# Editing a minibinder against the UPF0102 protein DCL14_05130

The target was the UPF0102 protein DCL14_05130 from Oscillospiraceae, and the starting design was a 63-residue minibinder. Every structure and outcome here was predicted by computation, and none was tested at the bench.

Target sequence, possibly a single domain: MTTREIGAQGETFAAQILQEQGMKILSRNYYTPYGEIDLIVLDKGCIAFVEVKTRRTGSVTRPAEAVDRRKRERIIRSAVCYLMEYPVDLQPRFDVFEIVTKKGKTFSVQFYRYIINAYEVTNDESF

Starting design: MKVYKYDLEGREVYFYVEEGEEYNEILAVLDGRPVLDLLVPRSKDDEEKVLRVYSIIKLLLRR

Modelled complex:
């Protein structure tokens, strides 16, 4: 199974979980000149821009720190693009959906973690 | 190039709009520091687009 196939299955899994929790999927794989946003969802009074991270069990990757500054800047710029195209009166939020898969050839989830407000836009940063 | 100035909770926000053939470039500068650079489709009302970007920046920073 290729990295692309694993990522696509991770995004499908995340979308399914968020829908089961009562969230509405507004967009998947929203492309902009600055990058892609994996999922855009409506969660009560918020519009959440969700980054889906899939990794294998035993990986040394840091879960909460997987979205570095450059990636955050690209996601924030892409979120502005979305909000320009689809104006809403909802509070923007930036979330991370982390998936850990078991070793093997098939997509098999060992566990997942959904991190609400994984990072925030601050006055001291370029976006 | 057009320049628009707004107040954001006591800070100055400047928007620089450079017109292109299909897109305009909007550069937002907060307290002298570039914070956002976007390409938006050309529009008859450049200030309307700037005000929308301004509103989004306010939402993003309000948390």
């Amino acid at each position: 199974m290729t990295t692309r196939e694993i990522g696509a299955q991770g995004e499908t899994f995340a979308a399914q979980i968020l829908q089961e929790q009562g969230m509405k999927i507004l967009s998947r794989n929203y492309y902009t000149p600055y990058g892609e946003i994996d999922l855009i969802v409506l969660d009560k009074g918020c519009i959440a821009f969700v980054e889906v991270k899939t990794r294998r069990t035993g990986s040394v990757t840091r879960p909460a720190e997987a979205v570095d500054r450059r990636k955050r800047e690209r996601i924030i710029r892409s979120a502005v693009c979305y909000l320009m195209e689809y104006p809403v009166d909802l509070q923007p939020r930036f979330d991370v959906f982390e998936i850990v898969t078991k070793k093997g050839k098939t997509f098999s989830v060992q566990f997942y973690r959904y991190i609400i407000n994984a990072y925030e836009v601050t006055n001291d940063e370029s976006f | 190039m057009k320049v628009y100035k707004y107040d954001l909770e006591g800070r100055e926000v400047y928007f620089y709009v450079e017109e292109g053939e299909e897109y305009n470039e909007i550069l937002a500068v907060l307290d002298g520091r570039p914070v956002l650079d976007l390409l938006v489709p050309r529009s008859k009302d450049d200030e309307e687009k700037v005000l929308r970007v301004y509103s989004i920046i306010k939402l993003l920073l309000r948390r």

The binder met the target mainly through its fourth strand and its helix. Along the strand, Pro34, Val35 and Leu39 made backbone hydrogen bonds to the target's Ser126, Phe127 and Tyr34, while Leu36 and Leu38 lay against target Val80. From the helix, Arg52, Val53 and Ile56 gathered around target Met84, and Leu59, Leu60 and Leu61 reached toward target Pro92, Phe94 and the C-terminal loop. Throughout, any residue numbered above 63 belongs to the target.

## 1. Positions 11, 52 and 63

Putting glutamate in place of Arg11, isoleucine in place of Arg52 and valine in place of Arg63 in the binder weakened predicted binding. Arg11 had rested on target Asn123, Arg52 had hydrogen-bonded to the Met84 backbone, and Arg63 had formed a salt bridge with Glu120. The variant could not be placed reliably. Losing so much positive charge near an acidic target tail may have hurt, but no single edit could be blamed.

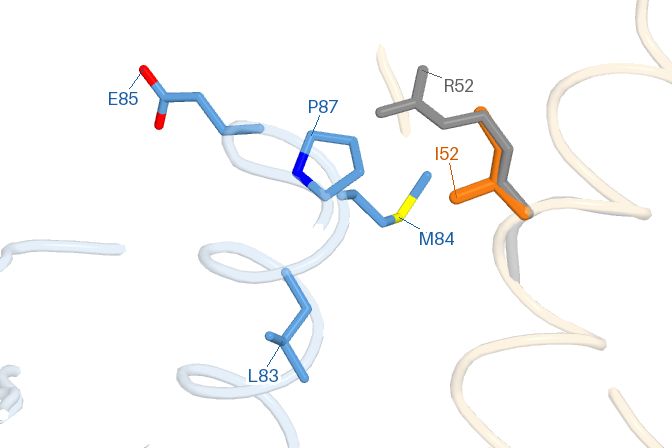
Isoleucine (orange) in place of the binder's Arg52 (gray), with target Leu83, Met84, Glu85 and Pro87 in blue. The close-ups each come from a single predicted structure, whose polar contacts are dashed; the text counts only contacts that most of the models share.

## 2. Positions 56 and 59

With leucine in place of Ile56 and methionine in place of Leu59, the variant's predicted affinity decreased. Ile56 had sat against Val80, Leu83 and Met84 on the target helix, and Leu59 against Pro92. No dependable pose emerged. Both edits preserved hydrophobic character, so shape was a plausible culprit.

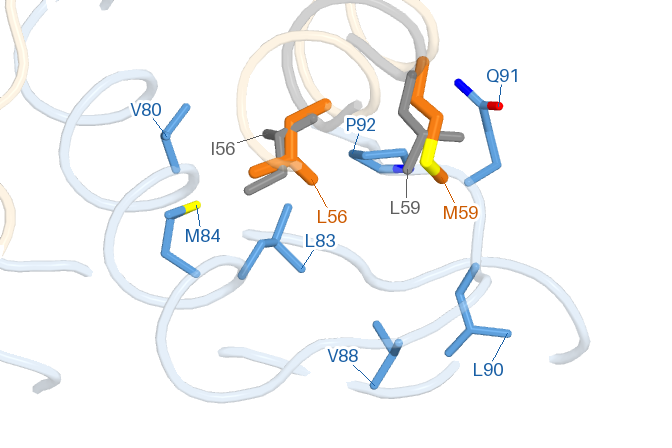
Leucine in place of Ile56 and methionine in place of Leu59, near target Val80, Leu83, Met84 and Pro92.

## 3. Positions 33, 49 and 60

Next came asparagine in place of Arg33, arginine in place of Lys49 and methionine in place of Leu60, and the prediction was reduced binding. Arg33 had hydrogen-bonded to the target's Asn123 backbone, Lys49 had grazed Met84, and Leu60 had nestled among Pro92, Phe94 and Val121. Shorter reach at 33 or a floppier chain at 60 could have mattered, but the binding mode was too uncertain to tell.

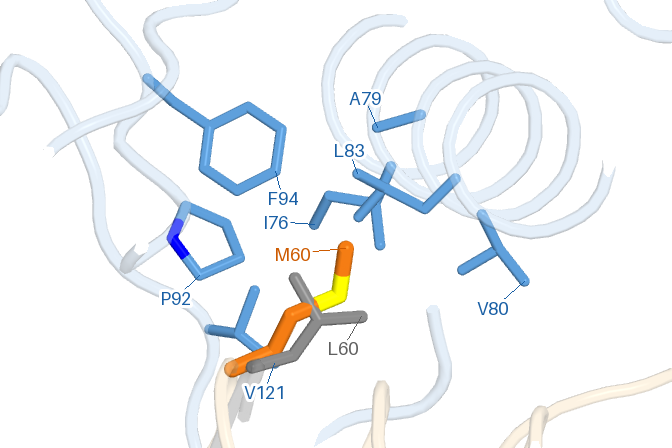
Methionine in place of Leu60, with target residues including Pro92, Phe94 and Val121.

## 4. Position 40

With leucine in place of Val40, the binder was expected to roughly match the running best in affinity. Valine had only brushed target Met84, whereas the longer leucine reached from the strand to lie against it. The added contact brought no clear benefit, and the edit was not kept.

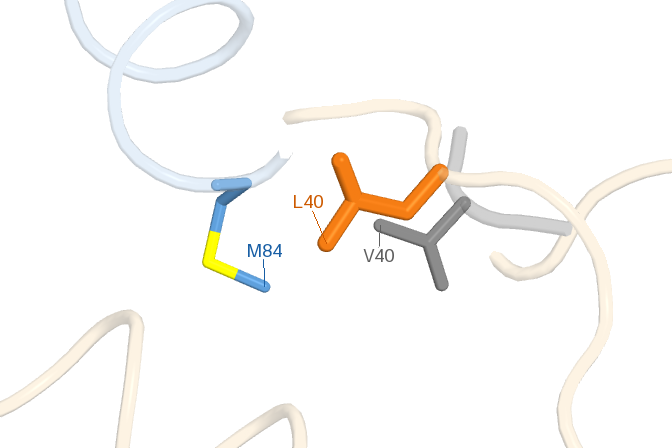
Leucine in place of Val40, beside target Met84.

## 5. Positions 52, 56 and 57

Against the running best, tyrosine in place of Arg52, methionine in place of Ile56 and alanine in place of Ile57 were predicted to make a far poorer binder. Arg52 and Ile56 had both leaned on target Met84, while Ile57 had just reached Phe127. There was no trustworthy pose to inspect, though reshaping neighbouring helix turns together may have spoiled their fit.

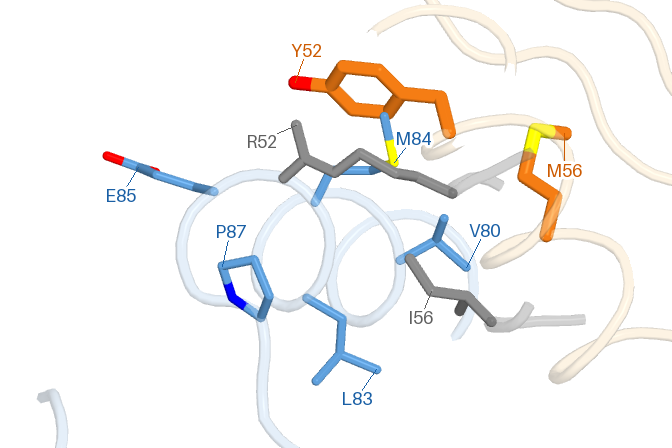
Tyrosine in place of Arg52 and methionine in place of Ile56, laid onto the earlier design's pose near target Val80, Leu83, Met84 and Pro87.

## 6. Position 52

Proline in place of the binder's Arg52 greatly weakened predicted binding. Arginine had lain along target Met84 and hydrogen-bonded to its backbone; the variant found no convincing placement. Proline lacks the amide hydrogen that a helix needs, so distortion of the binding helix was a likely cause, quite apart from the loss of arginine.

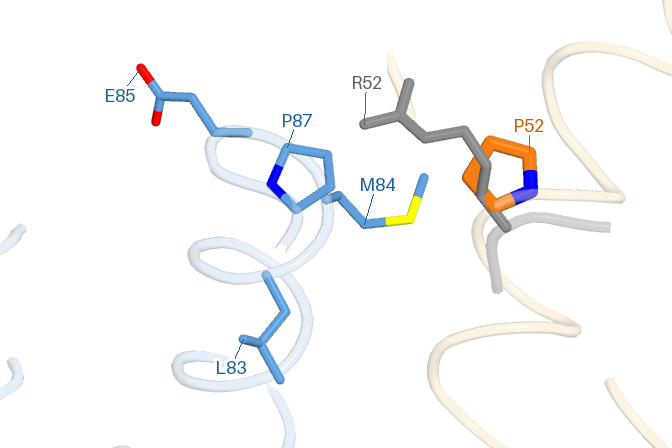
Proline in place of Arg52, near target Leu83, Met84, Glu85 and Pro87.

## 7. Positions 56 and 61

With leucine in place of Ile56 and aspartate in place of Leu61, computed affinity fell sharply. Leu61 had lain against target Val121, Thr122, Asn123 and Phe127, and the new contacts could not be assigned. A carboxylate would probably sit badly on that partly hydrophobic, acidic tail, although the altered branching at 56 may have shared the blame.

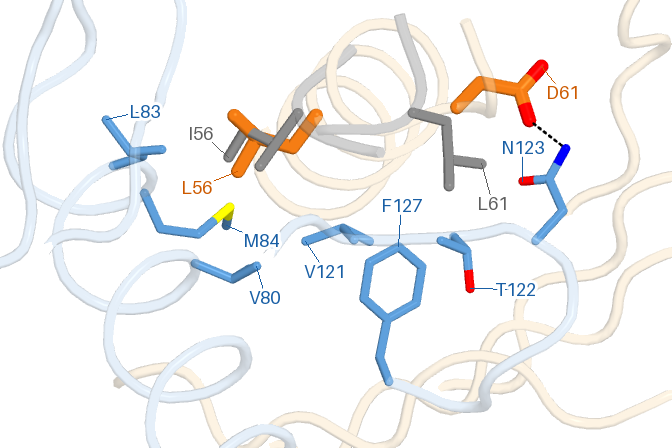
Leucine in place of Ile56 and aspartate in place of Leu61, near target Val80, Met84, Val121 and Phe127.

## 8. Position 53

For leucine in place of Val53, the prediction was enhanced binding. Both side chains touched target Met84, but in the variant Lys49 also settled onto Met84 and Arg52 reached Pro87, while Leu38 lost Val80. The extra carbon may have seated the binder helix more snugly around the methionine. This variant replaced the starting design as the running best.

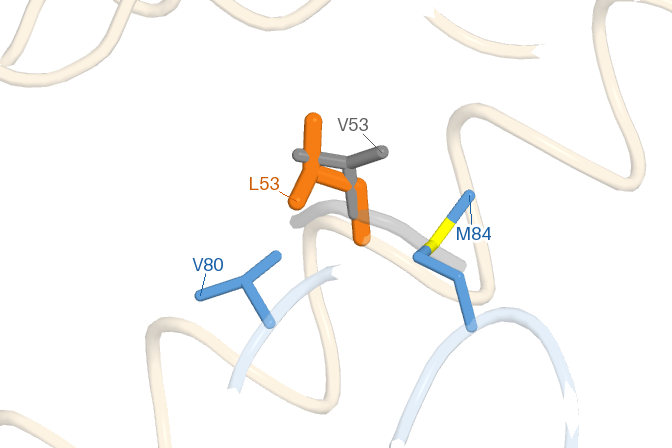
Leucine in place of Val53, beside target Val80 and Met84.

## 9. Position 63

With proline in place of Arg63, the binder was expected to stay about level with the running best. By now this terminal arginine only skimmed target Glu120 and Val121, and proline made no lasting contact. At the end of the chain there was presumably little to disrupt. The edit was not carried forward.

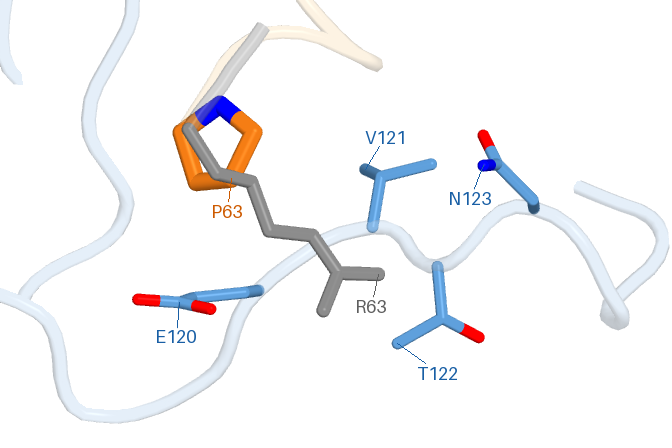
Proline in place of Arg63, near target Glu120, Val121, Thr122 and Asn123.

## 10. Positions 49, 52 and 60

Relative to the running best, tyrosine in place of Lys49, leucine in place of Arg52 and tryptophan in place of Leu60 were predicted to give a much poorer binder. Lys49 and Arg52 had flanked target Met84, and Leu60 had fitted among Pro92, Phe94, Val121 and Phe127. An indole may have been too large for that space, but with an unresolved pose and several edits, this remained a guess.

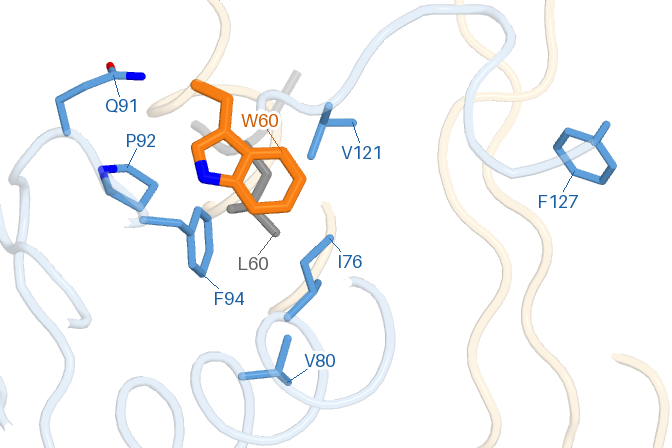
Tryptophan in place of Leu60, among target Pro92, Phe94, Val121 and Phe127.

## 11. Positions 38, 40 and 61

Glutamate in place of Leu38, glycine in place of Val40 and asparagine in place of Leu61 severely weakened modelled binding. Leu38 had rested on target Tyr34, while Val40 and Leu61 had made only glancing contacts with Met84 and the tail, respectively. No reliable complex was obtained. All the edits removed hydrophobic surface, and glycine may also have loosened the strand.

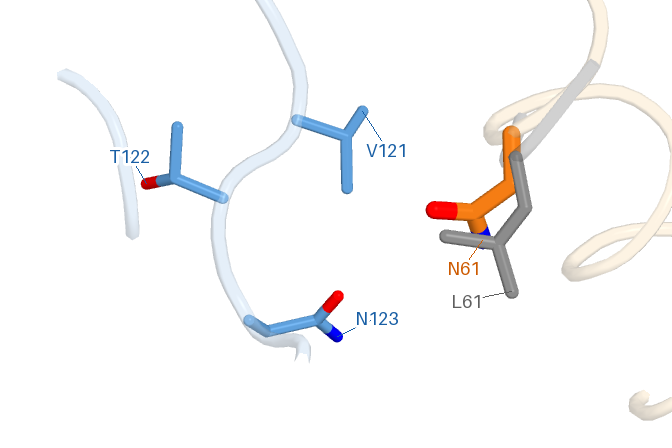
Asparagine in place of Leu61, beside target Val121, Thr122 and Asn123.

## 12. Positions 35 and 59

With isoleucine in place of Val35 and lysine in place of Leu59, the variant's predicted affinity increased. Ile35 kept the backbone-to-backbone hydrogen bond with target Phe127 and added packing against that residue. Lys59 preserved leucine's backbone bond to Gln91 and its contact with Pro92, then extended to Leu90 and formed a salt bridge with Asp89.

Lysine seemed well suited here, offering methylenes for packing and a charged tip for the acid, though the gain could not be divided between the edits. Both went into the running best.

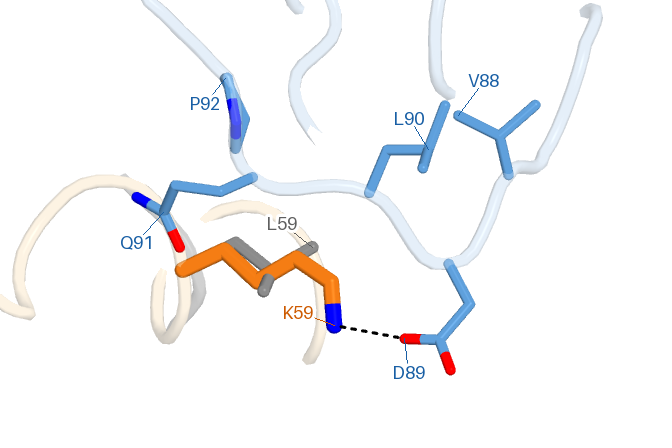
Lysine in place of Leu59, alongside target Asp89, Leu90, Gln91 and Pro92.

## 13. Position 39

Next was isoleucine in place of Leu39, predicted to do essentially nothing to binding. Either residue hydrogen-bonded to target Tyr34 through its backbone, which probably explained the indifference to this swap. Lys59 lost its contact with Leu90 at no evident cost. The running best kept leucine.

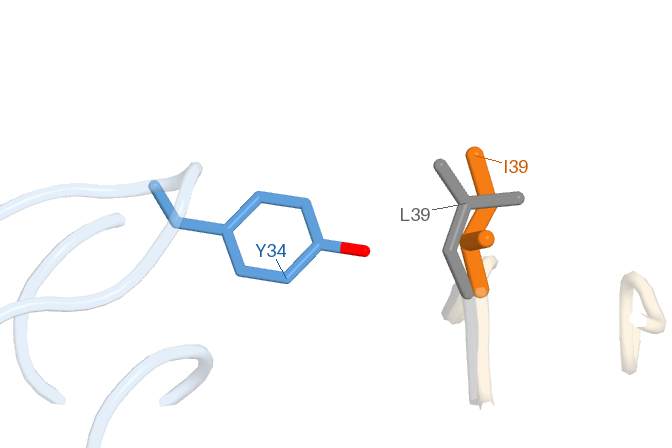
Isoleucine in place of Leu39, beside target Tyr34.

## 14. Positions 11, 14 and 38

With methionine in place of Arg11, threonine in place of Tyr14 and isoleucine in place of Leu38, the binder was expected to gain affinity over the running best. Leu38 had touched only target Tyr34, whereas Ile38 also reached Val80 and Cys81. Elsewhere, Leu36 closed onto Val80 and Leu61 onto Asn123. Met11 gave up arginine's hydrogen bond to Asn123, and position 14 had no steady contact before or after.

Isoleucine's β-branched side chain suits a strand, and its broader packing was the most visible explanation, but it was never tried alone. All three edits were carried forward.

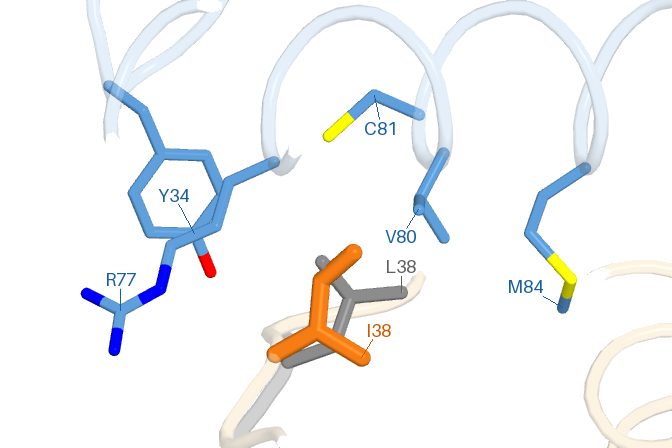
Isoleucine in place of Leu38, with target residues including Tyr34, Val80 and Cys81.

## 15. Positions 34, 56 and 59

Against the running best, tyrosine in place of each of the binder's Pro34, Ile56 and Lys59 was predicted to leave a far weaker binder. Pro34 had hardly touched target Ser126, but Ile56 had fitted against the target helix and Lys59 had paired with Asp89. The variant's position was uncertain. Tyrosine could not supply that salt bridge, and a ring at 56 may have crowded the interface.

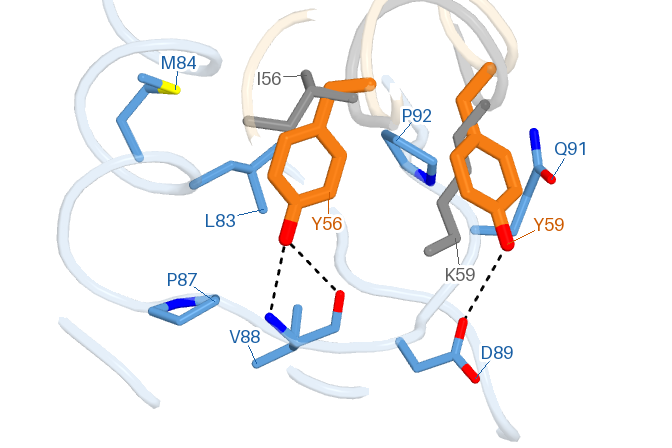
Tyrosine in place of both Ile56 and Lys59, near target Leu83, Met84, Asp89 and Pro92.

## 16. Positions 33, 56 and 61

Lysine in place of Arg33, leucine in place of Ile56 and phenylalanine in place of Leu61 greatly weakened computed binding. Lys33 only grazed target Asp124, on which arginine had rested, and Leu56 kept Leu83 and Met84 but lost Val80. Phe61 added contacts with Val121 and Phe127, yet Ile35 no longer packed against Phe127, nor Lys59 against Asp89.

The new ring may have competed with Ile35 for Phe127. Every variant carrying Leu56 had also fared worse, hinting that isoleucine's shape mattered, although that edit always came with others.

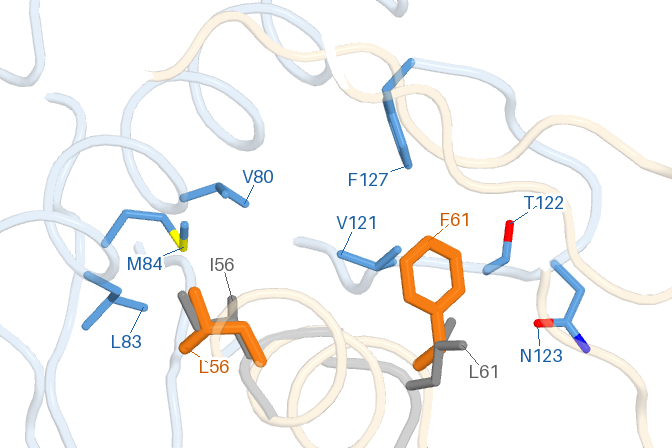
Phenylalanine in place of Leu61 and leucine in place of Ile56, near target Val80, Met84, Val121 and Phe127.

## 17. Position 52

With isoleucine in place of Arg52, predicted affinity was roughly maintained. Isoleucine lost the hydrogen bond to the target's Met84 backbone but still lay against Met84 and Pro87. Meanwhile Asp37 gained a backbone hydrogen bond to Arg77, and Leu36 lost Val80. Arginine's bond thus looked dispensable in this background, suggesting that the first variant's loss may have involved its other edits. The running best was unchanged.

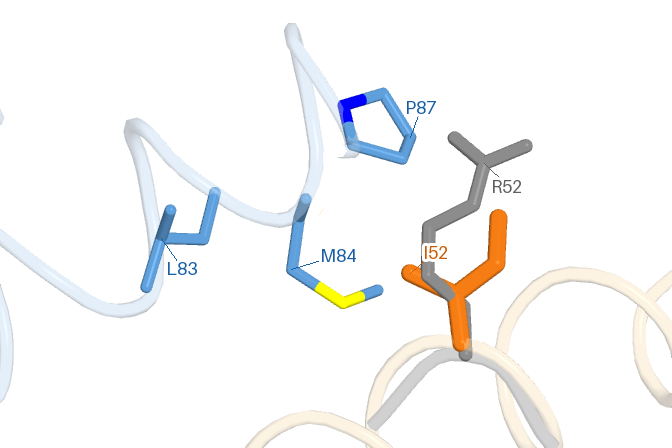
Isoleucine in place of Arg52, beside target Leu83, Met84 and Pro87.

## 18. Positions 39, 49 and 59

For glutamate in place of Leu39, phenylalanine in place of Lys49 and isoleucine in place of Lys59, the prediction was sharply reduced binding. Glu39 kept the backbone bond to target Tyr34, and Phe49 still touched Met84. Ile59 held on to Gln91 and Pro92 but lost Leu90 and the Asp89 salt bridge, while Leu36 slipped off Val80. The missing ion pair and a more negative binder were plausible causes, though neither was isolated. None of these edits was kept.

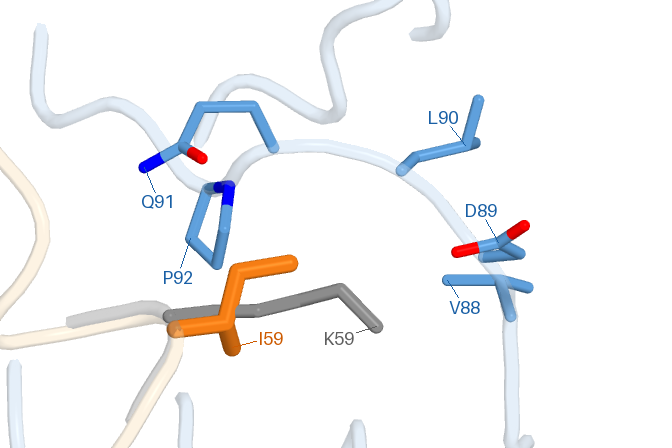
Isoleucine in place of Lys59, alongside target Asp89, Leu90, Gln91 and Pro92.

## The final design

The overall best was variant 14, which had a confidently modelled interface and was predicted to bind far better than the start. It carried methionine in place of Arg11, threonine in place of Tyr14, isoleucine in place of both Val35 and Leu38, leucine in place of Val53 and lysine in place of Leu59.

Final sequence: MKVYKYDLEGMEVTFYVEEGEEYNEILAVLDGRPILDILVPRSKDDEEKVLRLYSIIKKLLRR

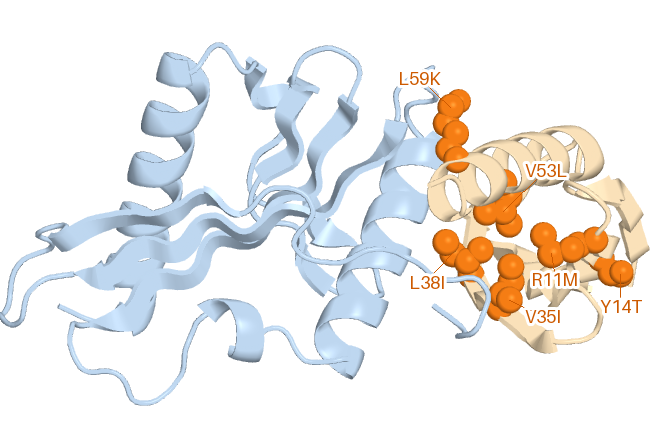
The final complex, with the target pale blue, the binder pale orange and the side chains that differ from the start as orange spheres.

## What this target wants from a binder

The predictions favored closely fitted aliphatic side chains over the target's hydrophobic surface: Leu53 on Met84, Ile56 across Val80, Leu83 and Met84, and Leu60 among Pro92, Phe94, Val121 and Phe127. On the binder strand, they favored Ile35 and Leu36 against Phe127, and Ile38 spanning target Tyr34, Val80 and Cys81, with backbone hydrogen bonds from positions 35 and 39. At the edge, the preferred design paired Lys59 with Asp89. Of the retained edits, only leucine at 53 was shown to improve predicted binding by itself.

Leucine at binder position 40, isoleucine at 39 or 52 and proline at 63 were tolerated without predicted gain. The clearest thing to avoid was proline within the helix at 52. On the less direct evidence of combined edits, the predictions also disfavored replacing Ile56 or Leu60, putting aromatic bulk along the helix's contact face, making positions 38 and 61 polar, and shifting the binder strongly toward negative charge.